The target was an MGMT family protein from Desulfuromonadales.

Target sequence: MAEKKTGLLFQCIYTLVKQIPPGYVCSYGCLAQKVGCTARTVGFALSALPARNDVPWQRIVNSRGMISPRADGGRHQLQRDLLEIEGVCFDGTNRIDLIAHGWNFP

Starting binder sequence: MSEKEREKKRENIEMILDAGKAIMITIIERYAKKFGSKKSSKKKKKFKKKYKEIVKLAKKGGLDEKEVVKKVKSAIKDFKKQ

The predicted pose of the binder on its target:
């Protein structure tokens, strides 16, 4: 029961992340609210993705507009590089302007 | 550099190249919708040529992650310039 619900929840999370266009980001909390789960669960779902996947996980950041320290295994620099390729700008304190780059799900 | 570190570096470079290609497909499609397929086709060819060179250099091991990122960004910027 719990495993089946977790699998459905992760798929819901991935489906919504795939809707975020390049150049935009969403916080863990905002995505969690849309899905109906916790920000921690969003983090777990993204960390469960294999190295090669079609989910734009790089577009999920924390509520401060920063790459989460919980991003695993040295992915911090990779996430930054991918976002910069998409045209996302980081300011001098390594923050993304969530007004400029934040995604509002329809 | 350890074998584990070398493998991780290769994986990261592949992710960067895959991401750049995927993003450019999206950008090209948006451009064609806005400005028409004729103008988009010329720009698409120019991007493909530049991107093949980036992939070729990366396969030879001639580029580190930062160099790949820089070249991918430059290719995207060149596409948007015209």
């Amino acid at each position: 029961m719990a495993e089946k619900k977790t699998g459905l929840l992760f798929q819901c999370i991935y489906t919504l992340v795939k809707q975020i266009p390049p150049g935009y980001v969403c916080s863990y909390g905002c995505l969690a609210q849309k899905v109906g789960c916790t920000a921690r669960t969003v983090g777990f779902a993204l960390s469960a993705l294999p190295a090669r996947n079609d989910v734009p996980w790089q577009r999920i950041v924390n509520s401060r507009g920063m790459i989460s320290p919980r991003a695993d295994g040295g992915r911090h620099q990779l996430q930054r590089d991918l976002l910069e390729i998409e045209g996302v700008c980081f300011d001098g304190t390594n923050r993304i302007d969530l007004i400029a780059h934040g995604w509002n799900f329809p | 550099m350890s074998e584990k570190e070398r493998e991780k570096k290769r994986e990261n470079i592949e992710m960067i190249l895959d991401a750049g290609k995927a993003i450019m497909i999206t950008i090209i499609e948006r451009y064609a919708k806005k400005f028409g397929s004729k103008k988009s086709s010329k720009k698409k060819k120019k991007f493909k040529k530049k991107y093949k060179e980036i992939v070729k250099l990366a396969k030879k091991g001639g580029l580190d992650e930062k160099e790949v990122v820089k070249k991918v960004k430059s290719a995207i910027k060149d596409f948007k310039k015209q």

All structures and binding changes described here were computed predictions, not measurements.

## Trial 1: position 16

The first trial put glutamine in place of Ile16, a residue of the binder's first helix that rested against the target's Leu78. The change was expected to hurt binding severely. No reliable bound arrangement emerged, probably because a polar amide was a poor substitute for a hydrocarbon side chain beside leucine. The starting design remained the incumbent, the best design so far.

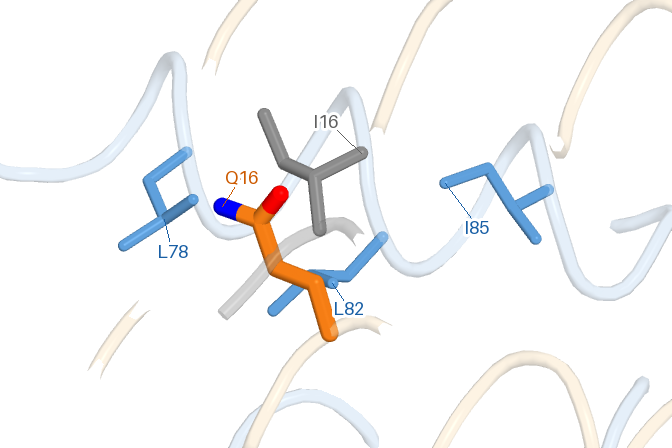
Glutamine in place of Ile16 near the target's Leu78, Leu82 and Ile85, with the old side chain gray, the new one orange and target residues blue. Each close-up shows one of several predicted models, with close polar atoms joined by dashes; the text counts only contacts that most of the models share.

## Trial 2: position 73

In the binder's third helix, Lys73 lay against the target's Glu84 and Ile85 and formed a salt bridge with Glu84. Arginine in its place was expected to make little difference. It kept the salt bridge but lost the close packing, suggesting that positive charge mattered more than exact shape. Lysine stayed.

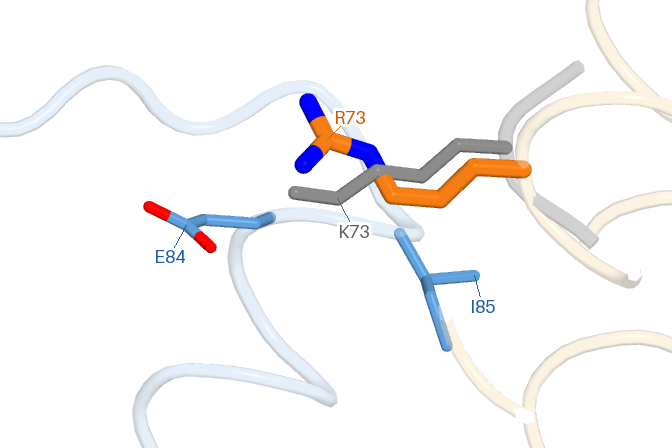
Arginine in place of Lys73, with the target's Glu84 and Ile85.

## Trial 3: positions 19 and 76

This trial combined methionine in place of Ala19 with valine in place of Ile76. The original residues only grazed the target's Leu82 and Ile85, respectively. Together the changes were expected to hurt, and neither was kept. Met19 now pressed against Leu82 and Val76 against Ile85, so the contacts did not explain the loss. Closer contact was no guarantee of a better design.

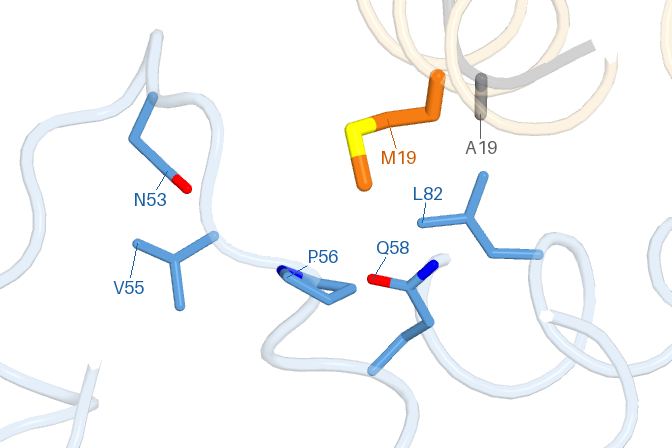
Methionine in place of Ala19, with target residues including Pro56, Gln58 and Leu82.

## Trial 4: position 65

Leucine was tried in place of Glu65, whose negative charge in the third helix sat near the target's Asp81. Predicted binding improved, and the variant became the incumbent. Leu65 made no lasting contact with the target, but the binder's Ile16 gained contacts with Asp81 and Leu82. Removing the repulsion between acidic side chains probably let the helices settle together.

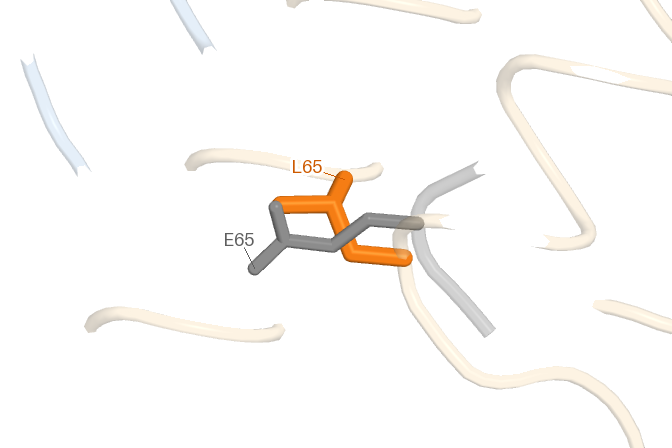
Leucine in place of Glu65, with no target residue near enough to show.

## Trial 5: position 73

In the incumbent, Lys73 formed salt bridges with the target's Asp81 and Glu84 and leaned on Glu84 and Ile85. Glutamate in its place was expected to hurt greatly. Glu73 still touched Ile85, but the bridges vanished and its negative charge lay beside Glu84. Attraction had apparently become repulsion, and the change was dropped.

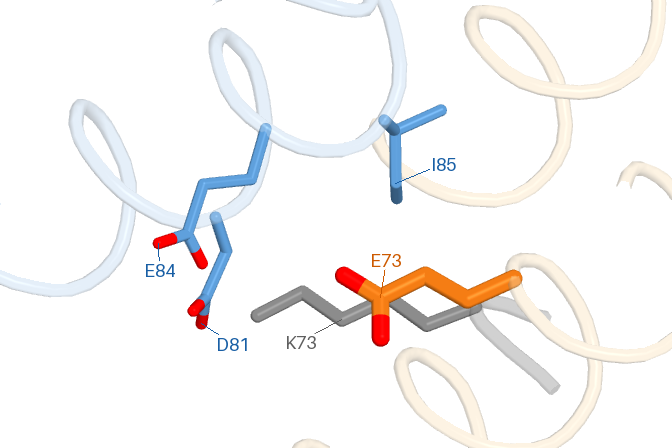
Glutamate in place of Lys73, with the target's Asp81, Glu84 and Ile85.

## Trial 6: position 73

Next came histidine in place of Lys73, the partner of the target's Asp81 and Glu84. This was expected to hurt, so lysine was retained. His73 fitted against Glu84 and Ile85 without forming salt bridges. Shorter and mostly uncharged at neutral pH, histidine seemed to supply the packing but not the electrostatic attraction.

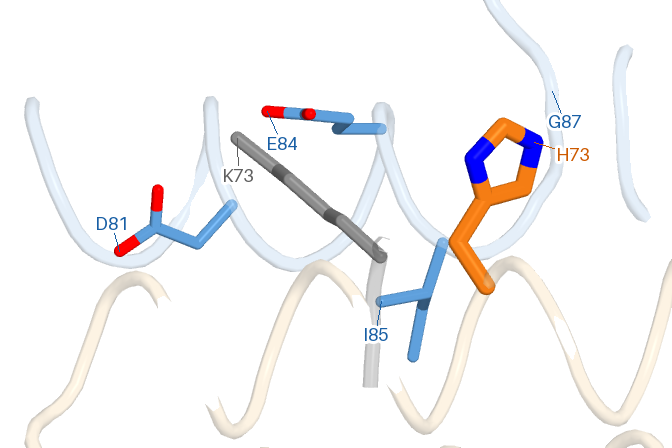
Histidine in place of Lys73, with the target's Asp81, Glu84, Ile85 and Gly87.

## Trial 7: position 52

Asparagine was put in place of Lys52, which lay in the binder's second helix and had no persistent target contact. The prediction was for weaker binding, and the incumbent stood. Asn52 also stayed clear of the target, but the binder's Ile23 lost its contact with the target's Ile85. Asparagine favors helices less than lysine does and may have disturbed the fold supporting the interface.

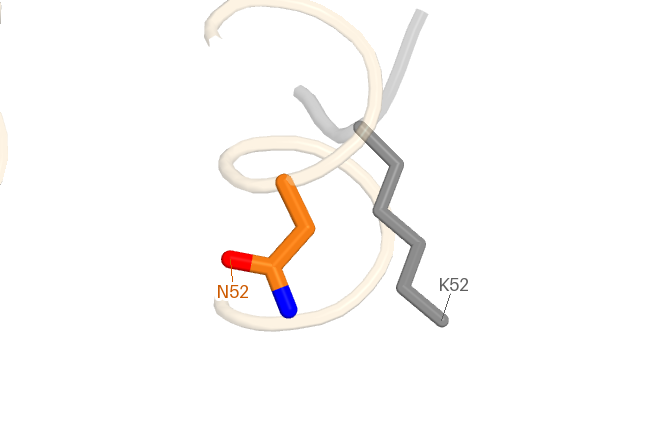
Asparagine in place of Lys52, with no target residue within drawing range.

## Trial 8: positions 15 and 69

Glutamine in place of Met15 was paired with phenylalanine in place of Val69. Met15 had touched the target's Leu78, and Val69 its Asp81. The pair was expected to hurt badly and was discarded. Gln15 still met Leu78, while Phe69 spread across Asp81, Glu84 and Ile85. A polar group beside leucine or a bulky ring among acidic residues could have been responsible, but the effects could not be separated.

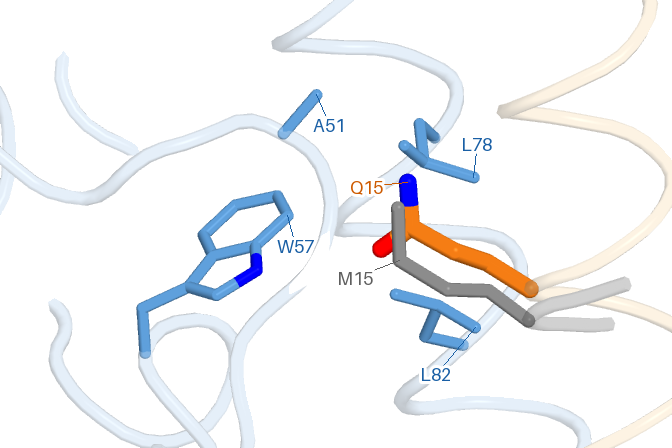
Glutamine in place of Met15, with the target's Ala51, Trp57, Leu78 and Leu82.

## Trial 9: positions 7 and 69

Here phenylalanine went in place of both Glu7, a first-helix residue with no regular target contact, and Val69, which lay against the target's Asp81. A large loss of binding was expected, and the incumbent was unchanged. The variant could not be placed on the target with confidence. Phe69 was common to this trial and the last, which cast suspicion on its bulk, although it was never tested alone.

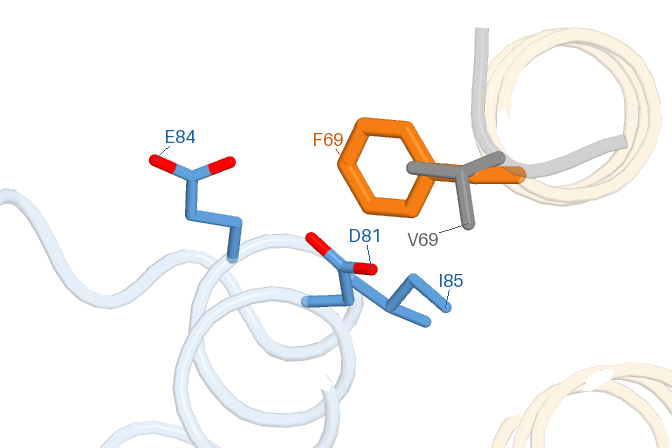
Phenylalanine in place of Val69, with the target's Asp81, Glu84 and Ile85.

## Trial 10: position 42

Lys42, in the second helix, made no sustained contact with the target. Glycine in its place was expected to hurt severely and was not adopted. The prediction gave no dependable complex. No lost contact accounted for this, but flexible glycine tends to destabilize helices and may have loosened the binder's fold.

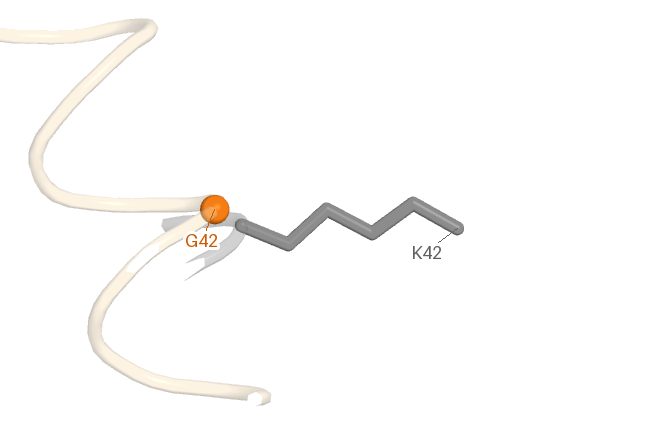
Glycine in place of Lys42, overlaid on the incumbent's pose, with no target residue close enough to show.

## Trial 11: positions 12 and 73

Leucine was introduced in place of both Asn12, which touched the target's Leu78, and Lys73, which bridged Asp81 and Glu84 and touched Ile85. The combination was expected to hurt greatly, leaving the incumbent in place. No trustworthy binding arrangement was found. Losing the charge at position 73 was a plausible cause, given the earlier trials, but the part played by Leu12 remained unknown.

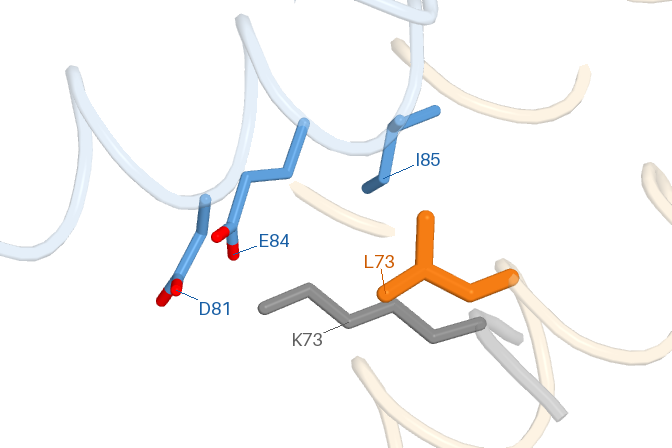
Leucine in place of Lys73, with the target's Asp81, Glu84 and Ile85.

## Trial 12: position 23

Arginine was tried in place of Ile23, a first-helix residue that contacted the target's Pro22, Ile85 and Glu86. The change was expected to help, and it joined Leu65 in the new incumbent. Arg23 lay along Glu86 and hydrogen-bonded to the backbone of Ile85. Near the end of a target helix, where backbone carbonyls are often exposed, a long, positively charged hydrogen-bond donor was probably a good match.

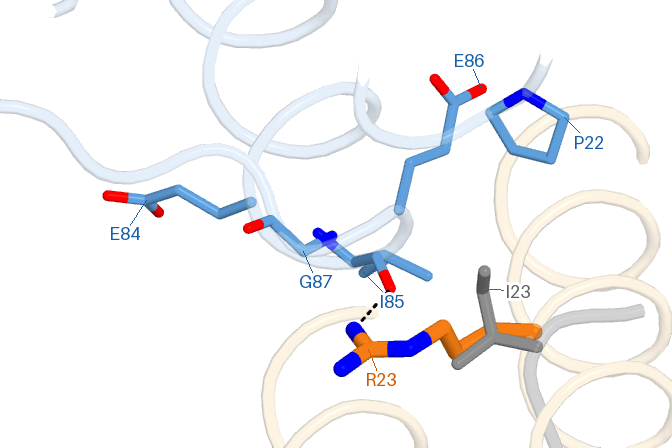
Arginine in place of Ile23, with the target's Pro22 and Glu84 through Gly87.

## Trial 13: position 72

Glycine was put in place of Val72, which sat in the third helix against the target's Ile85. Predicted binding fell sharply, so valine stayed. The variant had no convincing position on the target. Deleting the side chain presumably removed hydrophobic cover from Ile85 and may also have weakened the helix.

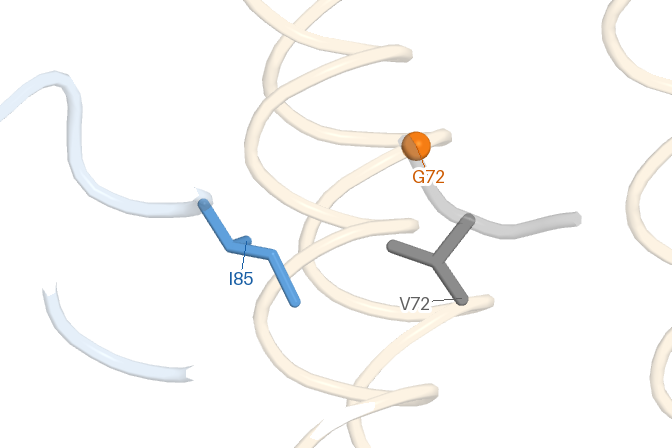
Glycine in place of Val72, overlaid on the incumbent's pose, with the target's Ile85.

## Trial 14: position 23

Tyrosine was then tested in place of Arg23, which hydrogen-bonded to the target's Ile85 backbone and touched Glu86. It was expected to hurt and was set aside. The ring reached Pro22, Ile85, Glu86 and Gly87, but the hydrogen bond was gone. Broader packing apparently could not make up for losing that bond and the positive charge.

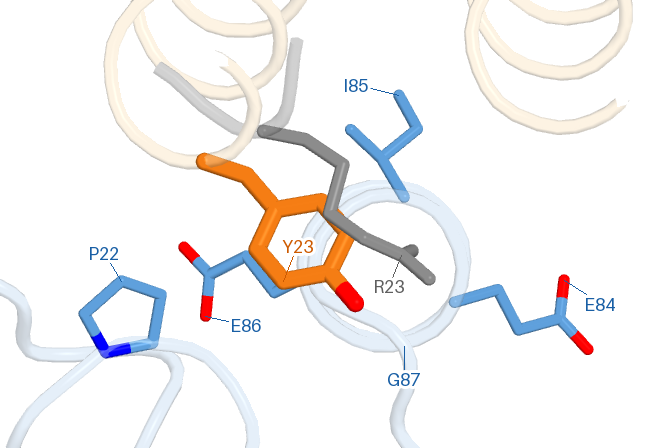
Tyrosine in place of Arg23, with the target's Pro22 and Glu84 through Gly87.

## Trial 15: position 23

Another trial put asparagine in place of Arg23, the residue meeting the target's Ile85 backbone and Glu86. This was expected to hurt badly, and arginine was kept. Yet Asn23 preserved the backbone hydrogen bond and touched both Ile85 and Glu86. The bond alone was therefore insufficient; arginine's length, charge or greater helix preference probably mattered too.

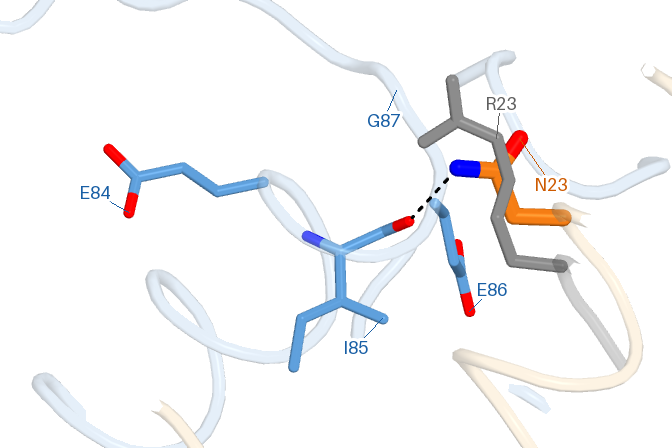
Asparagine in place of Arg23, with the target's Glu84 through Gly87.

## Trial 16: position 73

Asparagine was also tried in place of Lys73, which still bridged the target's Asp81 and Glu84 and rested on Ile85. Weaker binding was expected, and the incumbent held. Asn73 formed no salt bridges and only brushed Ile85, again suggesting that this position needed both reach and positive charge.

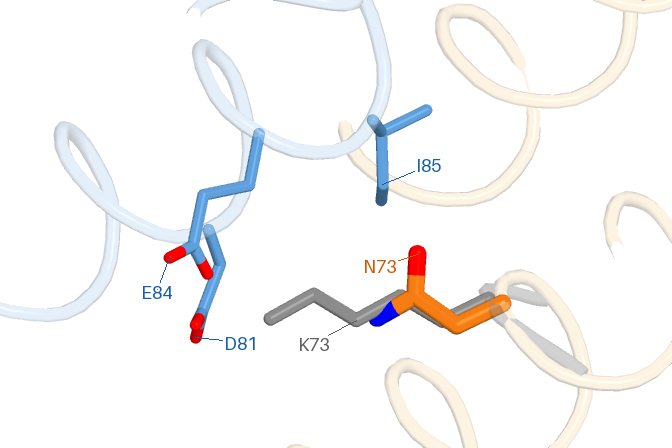
Asparagine in place of Lys73, with the target's Asp81, Glu84 and Ile85.

## Trial 17: positions 22 and 59

Glycine in place of Ala22, in the binder's first helix, was combined with phenylalanine in place of Lys59, in its second. Neither original residue had a stable target contact. The pair was expected to help, and both changes were kept. The new residues also stayed off the target, while the binder's Arg10 came near the target's Arg52, a normally unfavorable meeting of positive charges. These contacts did not explain the gain, and neither change could be credited alone.

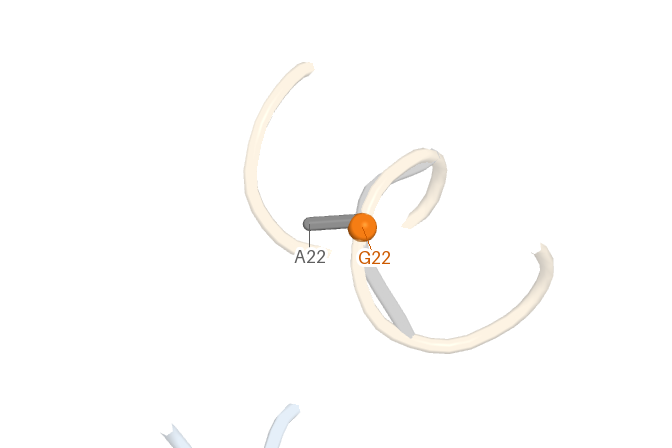
Glycine in place of Ala22, with no target residue near enough to draw.

## What the predictions favored

The best design overall carried Gly22, Arg23, Phe59 and Leu65. Its interface was confidently modelled, and it was expected to bind far better than the starting design.

Final binder sequence: MSEKEREKKRENIEMILDAGKGRMITIIERYAKKFGSKKSSKKKKKFKKKYKEIVKLAFKGGLDLKEVVKKVKSAIKDFKKQ

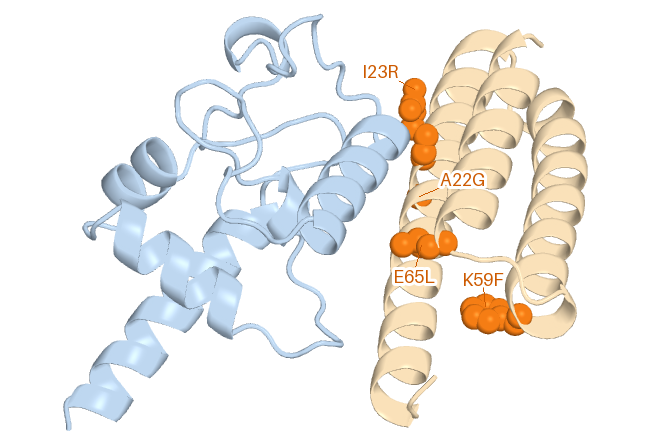
The final complex, with the target pale blue, the binder pale orange and side chains that differ from the start as orange spheres.

The predictions favored a binder that covered the target's helical patch of Leu78, Leu82 and Ile85 with hydrophobic side chains. Ile16 and Val72 appeared especially important, with Met15, Ala19 and Ile76 also in contact. Around this patch, they favored long, positive side chains: lysine or arginine at position 73, facing the acidic Asp81 and Glu84, and arginine at position 23, against the Ile85 backbone and Glu86. The binder's Glu11 and Glu14 also formed salt bridges with the target's loop residue Arg52, although neither was varied.

The predictions argued against negative charge at binder positions 65 and 73, a polar amide at 16, asparagine at 23 or 52, glycine at 42 or 72 and, less certainly, a bulky ring at 69. They favored keeping the supporting helices sound and matching side-chain chemistry to the target over simply adding contacts.